User: A tryptophan sits among the helices of this site on a TetR family transcriptional regulator C-terminal domain-containing protein. How does my 74-residue minibinder meet that surface?

Target: MLHAESSATTPIEAENGRQRLLRYWQAWLDPDAGETAGRGWAEDCLAVKLSAEVADLSEAMRMVLSDGIERVLHRITTLIVEARDDGSLPPGPEPEALAQVLYQMWLGAALLAKLTRSHMPMQRAMVATKQLLACPADPTLQTKGTA

Starting binder: EDFSIDEFEEDFREIESSDDPEFARIASILVDSFSSLRRRRARDESDDADEFLDDQYYAAYRLLRVLARIYRRR

Co-folded model of the target and the binder:
């Protein structure tokens, strides 16, 4: 079978799981021109905008927001699993735990970007996301009594 | 699915102009977020983004409904 790398045409037409997963976070970075006043997905993230406001105001509102976060975590988890299944990501940490760590990091990045009026925290979160998605499972978390 | 908040529009206007600044601020954030998410959904440029936007759009809608109900009880 002729190796396709000679084509220089990376298979951009067939988006792999890693690319789909990263496109999700790329949407956090890219503000719409003009219409949403620079609002990327991070600017519309209800968790960033409302968690502190609603958590103590109404149990019903807290539960709606919590439910929405759980749905996002499930979608990220599914995307990680799919990307590992198609080989575009290597094996690594448990998908649900990784999804939660990534989501937490992006919430913090979005908050900092808002407070500092800078996209730098979001850009750094993207670099870290790529590193974490490629990271093998932590051998120390397997704790087979080697300590 | 395109949700309507027309039946609560007067409630949100009242909440935003009320003497309760916390409710007014939350209502303003939610109405703005709902409108922004609705516009982004309408552009429909990506299947994966659509699912995520749908979840956020639905959450914003549910929060607006709960807020209106809380306010009506006052």
């Amino acid at each position: 079978m002729l190796h396709a790398e000679s084509s220089a045409t990376t298979p951009i037409e067939a988006e792999n799981g890693r690319q789909r997963l990263l496109r999700y976070w790329q949407a956090w970075l890219d503000p719409d021109a003009g219409e949403t006043a620079g609002r990327g997905w991070a600017e519309d993230c209800l968790a960033v905008k409302l968690s502190a406001e609603v958590a103590d105001l109404s149990e019903a509102m807290r539960m709606v927001l919590s439910d929405g976060i759980e749905r996002v975590l499930h979608r990220i988890t599914t995307l990680i699993v799919e990307a590992r299944d198609d080989g575009s990501l290597p094996p690594g940490p448990e998908p649900e735990a990784l999804a939660q760590v990534l989501y937490q990091m992006w919430l913090g990045a979005a908050l900092l970007a808002k407070l500092t009026r800078s996209h730098m925290p979001m850009q750094r979160a993207m670099v870290a996301t790529k590193q974490l998605l490629a990271c093998p499972a932590d051998p120390t978390l397997q704790t087979k009594g080697t300590a | 699915e395109d949700f309507s908040i027309d039946e609560f529009e007067e409630d949100f206007r009242e909440i935003e102009s009320s003497d309760d600044p916390e409710f007014a601020r939350i209502a303003s954030i939610l109405v703005d977020s709902f409108s922004s998410l609705r516009r982004r959904r309408a552009r429909d440029e990506s299947d994966d983004a659509d699912e995520f936007l749908d979840d956020q759009y639905y959450a914003a809608y549910r929060l607006l409904r709960v807020l209106a109900r809380i306010y009506r009880r006052r």

Model: All structures and binding outcomes here are computed predictions, not measurements. Binder helix 2 runs past the target's Leu57, Leu50 and Asp44 to that tryptophan, Trp41, while helix 3 follows the target's Met61, Val64 and Arg75. Each design modifies the template, the best binder so far.

User: What do F52E and D55E do in helix 3?

Model: They are predicted to diminish binding. Glu55 adds a salt bridge to target Arg71, but position 52 trades target Val72 for Trp41, placing a charge where an aromatic ring probably fits better.

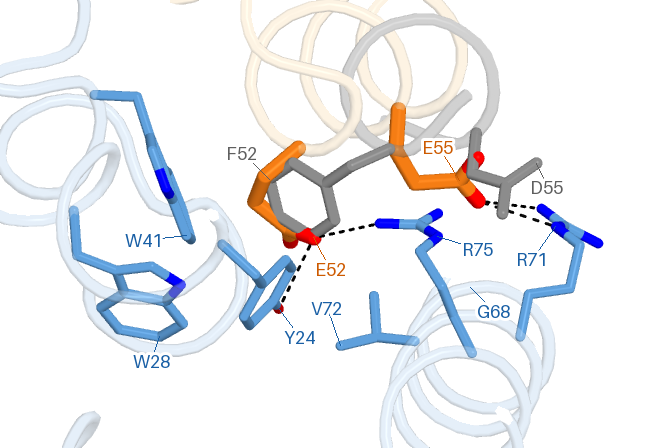
F52E and D55E near target Tyr24, Trp41, Arg71 and Val72, with old side chains gray, new ones orange and target residues blue. Only one of the repeated predictions is pictured each time, with dashes for its possible hydrogen bonds; the text goes by what most predictions agree on, which may be fewer bonds.

User: What about L37M, S46D, A60K and L67A?

Model: This design is predicted to destabilize the complex greatly. Leu37 lay against target Asp44, and Leu67 against target Met61. No reliable pose emerges, so the cause stays uncertain.

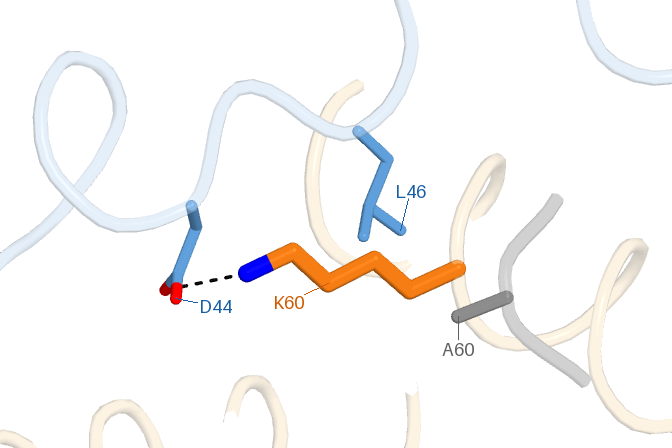
A60K beside target Asp44 and Leu46.

User: And F52D with L63H?

Model: The pair is predicted to be strongly deleterious. The binder cannot be placed confidently, but polar replacements plausibly suit neither hydrophobic patch: target Tyr24 and Val72 under Phe52, or target Met61 and Val64 under Leu63.

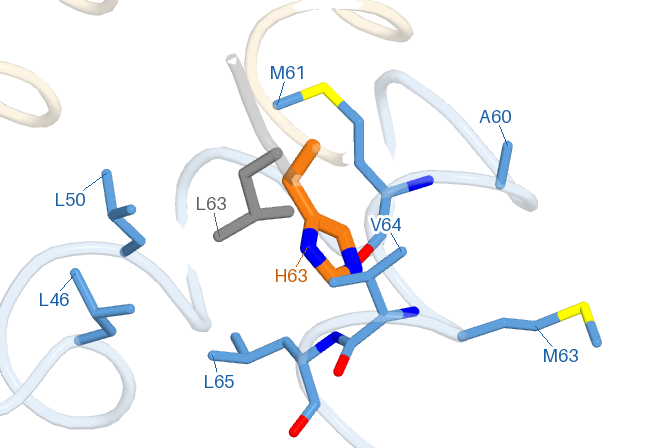
L63H, overlaid on the earlier pose, near target Met61 and Val64.

User: How do I29L, L30R, L67N and I70V fare?

Model: They are predicted to diminish binding sharply, leaving no dependable pose. Leu30 covered target Leu50 and Leu67 covered target Met61, nonpolar surfaces that arginine and asparagine probably match poorly.

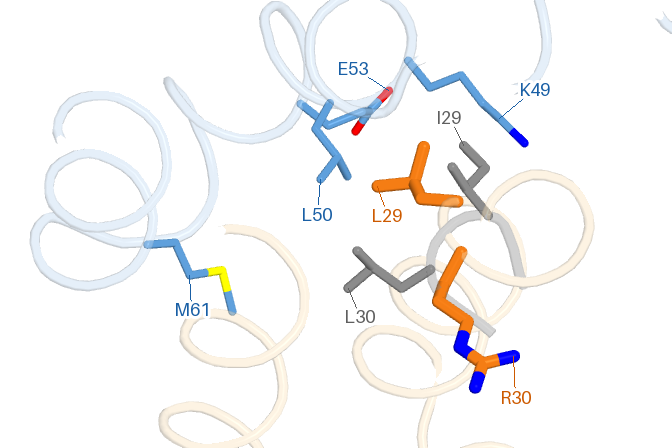
I29L and L30R near target Lys49 and Leu50.

User: What of E22R, F23Y, L67K and I70K?

Model: They are predicted to be severely deleterious. Arg22 could relieve repulsion from target Glu53, but lysines replace the hydrophobic pair on target Met61. The pose is too uncertain to separate these effects.

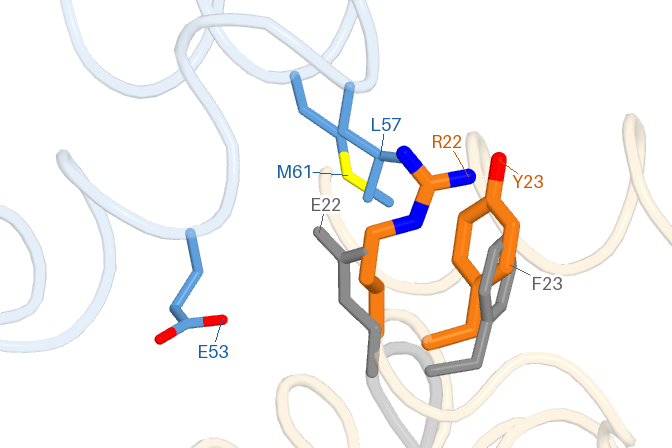
F23Y and E22R near target Glu53 and Leu57.

User: And S36R with V66E?

Model: This design is predicted to stabilize the complex and becomes the template. On helix 2, a hydrogen bond to target Asp44 becomes a salt bridge, perhaps outweighing repulsion from target Lys49. Glu66 keeps contact with target Ala60 but loses Met61.

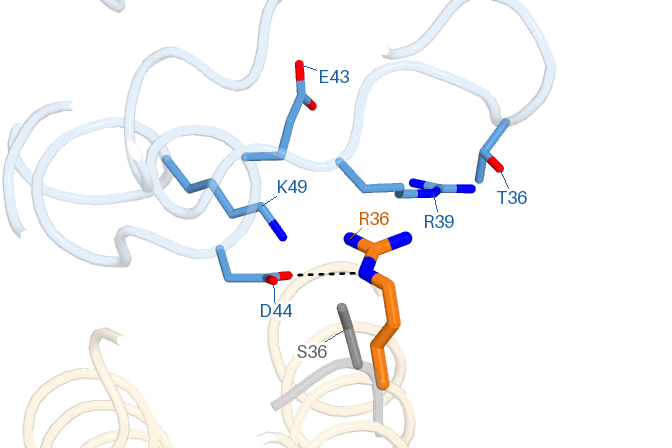
S36R near target Asp44 and Lys49.

User: What follows from R36Y and R40F?

Model: They are predicted to destabilize the complex. Tyr36 rests on target Asp44, and Phe40 on target Arg39 and Trp41, but this packing apparently cannot replace the arginines' salt bridges to that aspartate.

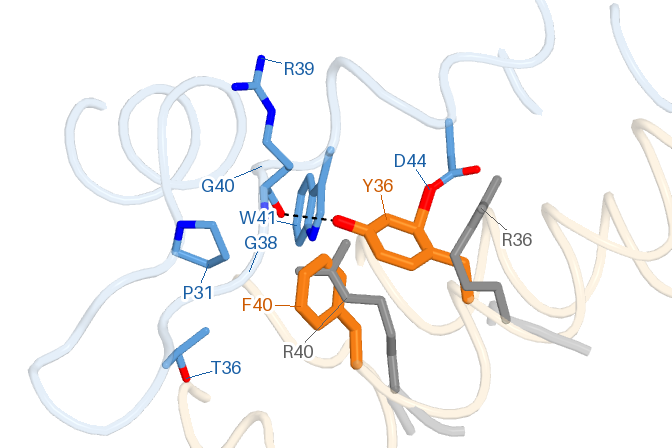
R40F and R36Y near target Arg39, Trp41 and Asp44.

User: How about S33E and F52I?

Model: They are predicted to diminish binding greatly. Phe52 nestled among target Tyr24, Trp28, Trp41, Cys45 and Val72, whereas the smaller isoleucine reaches only Tyr24. Position 33 also loses its hydrogen bond to target Lys49, so either replacement could be responsible.

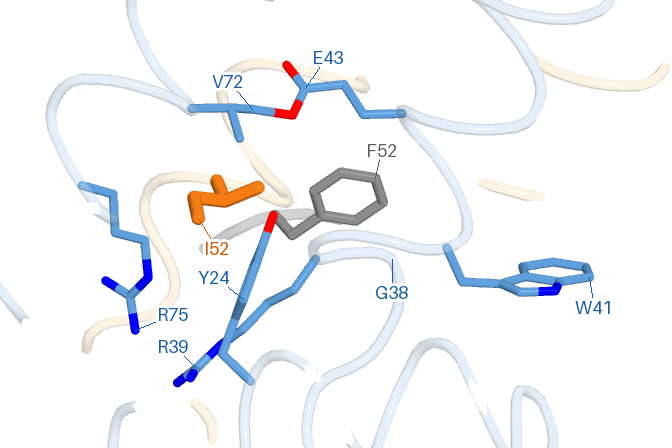
F52I near target Tyr24, Trp41 and Val72.

User: And R25Y, L37Y, D48W and E51W?

Model: The set is predicted to be deleterious. The rings all find contacts, but positions 25, 48 and 51 surrender salt bridges to target Glu53, Arg23 and Arg75, suggesting that bulk alone compensates poorly.

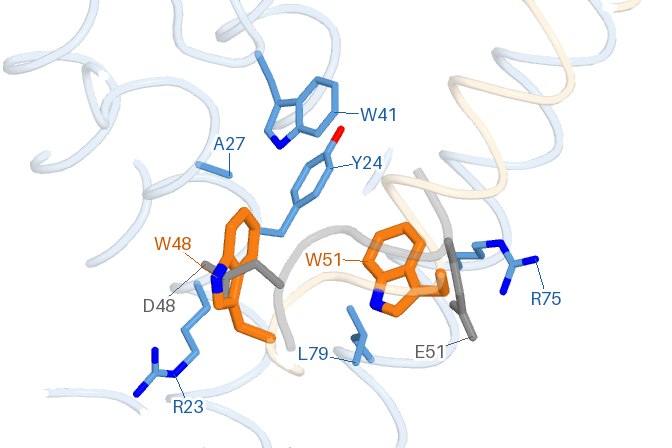
E51W and D48W near target Arg23, Tyr24 and Arg75.

User: What about D44V in the binder's loop and A59T in helix 3?

Model: They are predicted to boost binding, and both carry forward. Ala59 only grazed the target, whereas threonine reaches its Leu65, possibly filling a gap. Phe52 also gains target Arg75, Ile76 and Leu79. Val44 has no lasting contact.

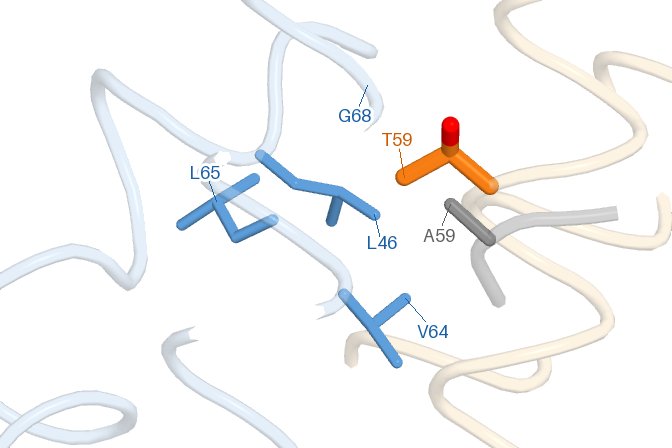
A59T near target Leu46 and Leu65.

User: How do R25M, I29M, L63K and I70F compare?

Model: They are predicted to destabilize the complex severely. The salt bridge to target Glu53 disappears, and binder positions 63, 67 and 70 all leave target Met61, probably undoing a hydrophobic cluster.

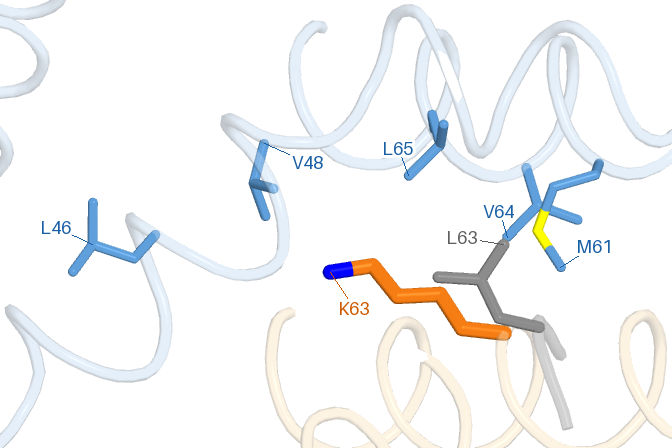
L63K near target Met61, Val64 and Leu65.

User: And S33L, E51L, D55W and L63V?

Model: This design is predicted to be strongly deleterious. Replacing the acids removes their salt bridges to target Arg75, while the shorter Val63 keeps target Val64 but misses Met61. Both losses may matter.

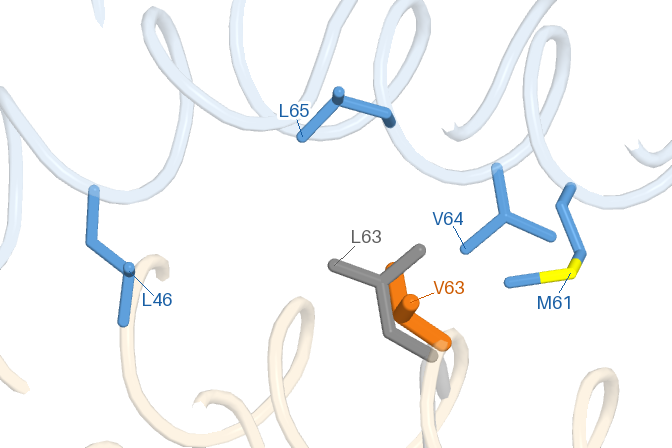
L63V near target Met61 and Val64.

User: What do E22R, D47R, E51G and Y58R do?

Model: They are predicted to be beneficial and enter the template. The contacts don't readily explain why: Gly51 trades a salt bridge with target Arg75 for a backbone hydrogen bond, position 58 leaves target Arg71, and the new arginines hardly engage. Elsewhere, Ser33 and Arg40 regain hydrogen bonds to the target.

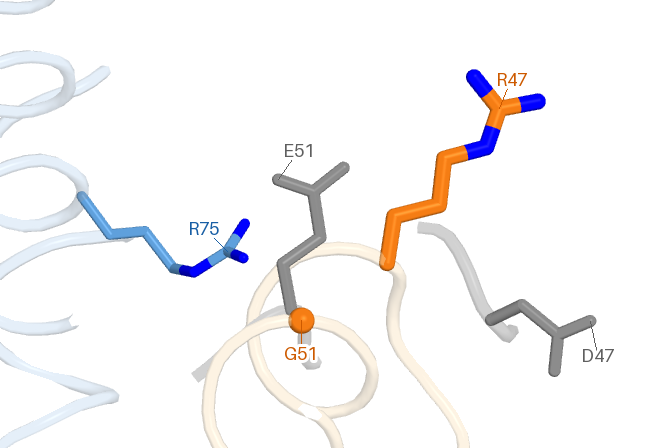
E51G and D47R with target Arg75.

User: How about T59Y and E66I?

Model: They are predicted to diminish binding. Ile66 settles against target Ala60 and Met61, but position 59 shifts from target Leu46 and Leu65 toward Asp67 and Arg71. Tyrosine may be too large for threonine's niche.

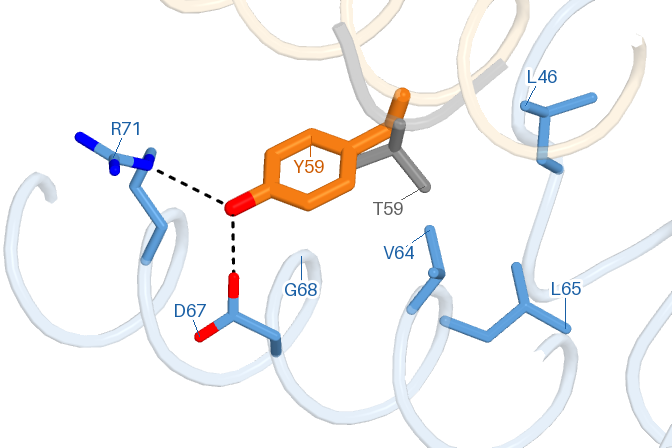
T59Y near target Leu46, Leu65, Asp67 and Arg71.

User: And S33V, E45R, A49L and A68V?

Model: This design is predicted to stabilize the complex and becomes the template. Val33 exchanges a hydrogen bond for packing against target Asp44, Leu46 and Lys49, while Leu49 reaches target Arg23 as well as Trp41. That added burial may help, since Arg45 and Val68 have no steady partners.

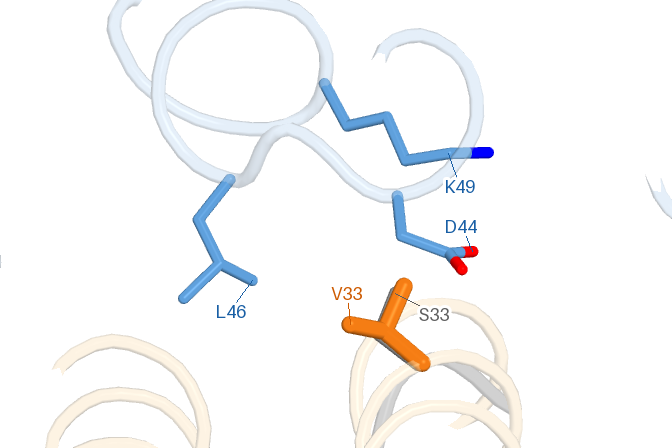
S33V near target Asp44, Leu46 and Lys49.

User: What of V33A, S46D, E66A and R69E?

Model: They are predicted to be neutral, so the template stays. The alanines shed packing around target Lys49 and Ala60, while Asp46 in the loop pairs with target Arg23. These effects may cancel, or each may be small.

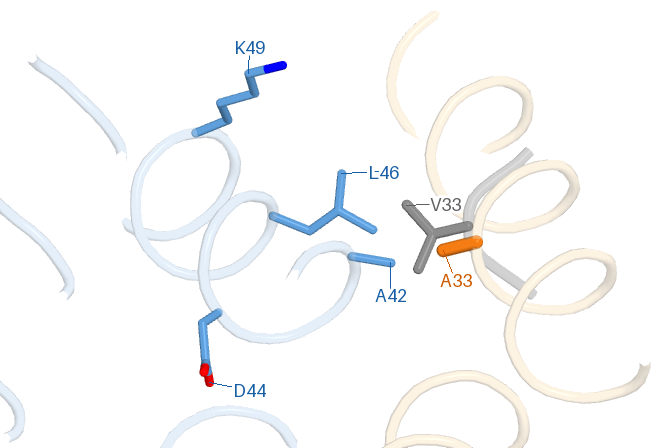
V33A near target Asp44, Leu46 and Lys49.

User: And S46D with A60T?

Model: Binding is predicted to stay about the same, and neither is kept. A salt bridge replaces the hydrogen bond to target Arg23, perhaps offset by repulsion from target Glu15. Thr60, like alanine, merely brushes target Leu46.

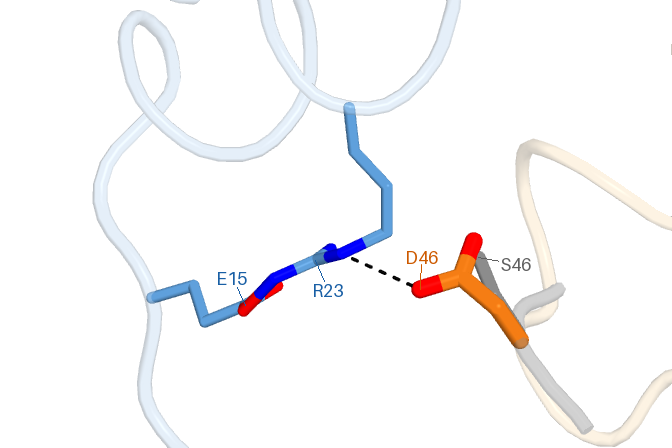
S46D near target Glu15 and Arg23.

User: How do R40H, A60N, R62F and I70P fare?

Model: They are predicted to be deleterious. His40 reduces a salt bridge with target Asp44 to a hydrogen bond, and Phe62 cannot pair with target Asp67. Pro70 leaves target Met61 and may distort helix 3.

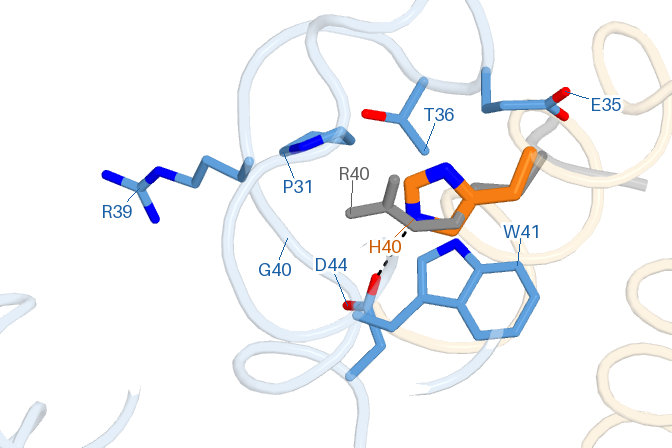
R40H near target Arg39, Trp41 and Asp44.

User: What about L37T and Y71A?

Model: The pair is predicted to be neutral and is not adopted. Neither position holds the target steadily before or after, which probably explains the tolerance.

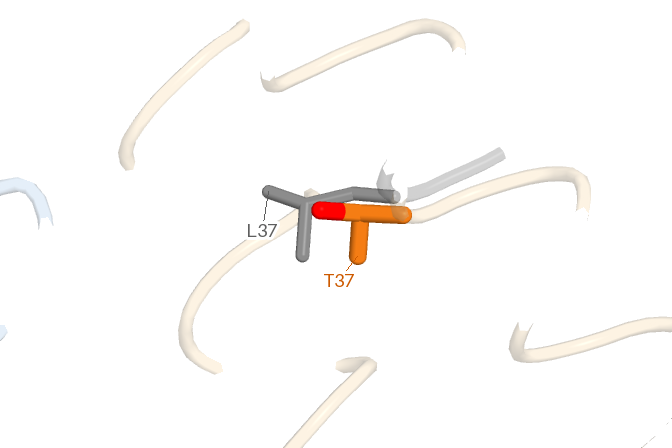
L37T, with no target residue close enough to draw.

User: Which design is best overall?

Model: It combines S36R, V66E, D44V, A59T, E22R, D47R, E51G, Y58R, S33V, E45R, A49L and A68V, which together are predicted to boost binding greatly over the start.

Final binder: EDFSIDEFEEDFREIESSDDPRFARIASILVDVFSRLRRRRARVRSRDLDGFLDDQYRTAYRLLRELVRIYRRR

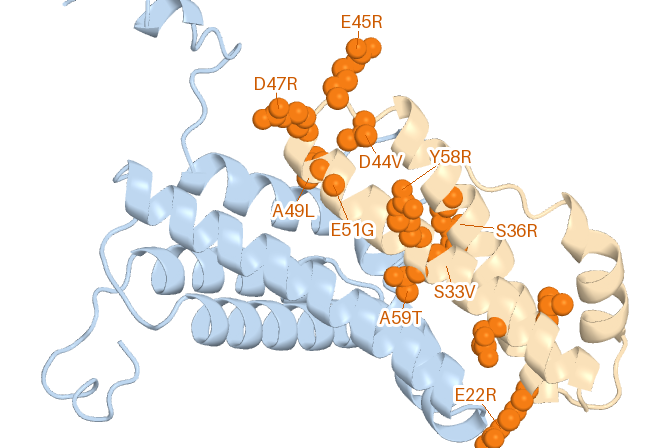
The final complex, with the target pale blue, the binder pale orange and side chains that differ from the start as orange spheres.

User: What does this target want from a binder?

Model: Replacements always come in groups here, so individual roles are inferred. The predictions favor hydrophobic anchors on helix 3: an aromatic Phe52 among target Tyr24, Trp41 and Val72, and aliphatic Leu63, Leu67 and Ile70 around target Met61. On helix 2, Ile26, Ile29 and Leu30 cover target Leu50. Moderately sized side chains at binder positions 49 and 59 appear to extend the packing.

They also favor complementary charges around those anchors: Arg36 and Arg40 for target Asp44, Arg25 for target Glu53, Arg62 for target Asp67, and Asp55 for target Arg75. They disfavor shrinking the anchors or making them polar, putting a bulky ring at binder position 59, and trading those salt bridges for aromatic packing.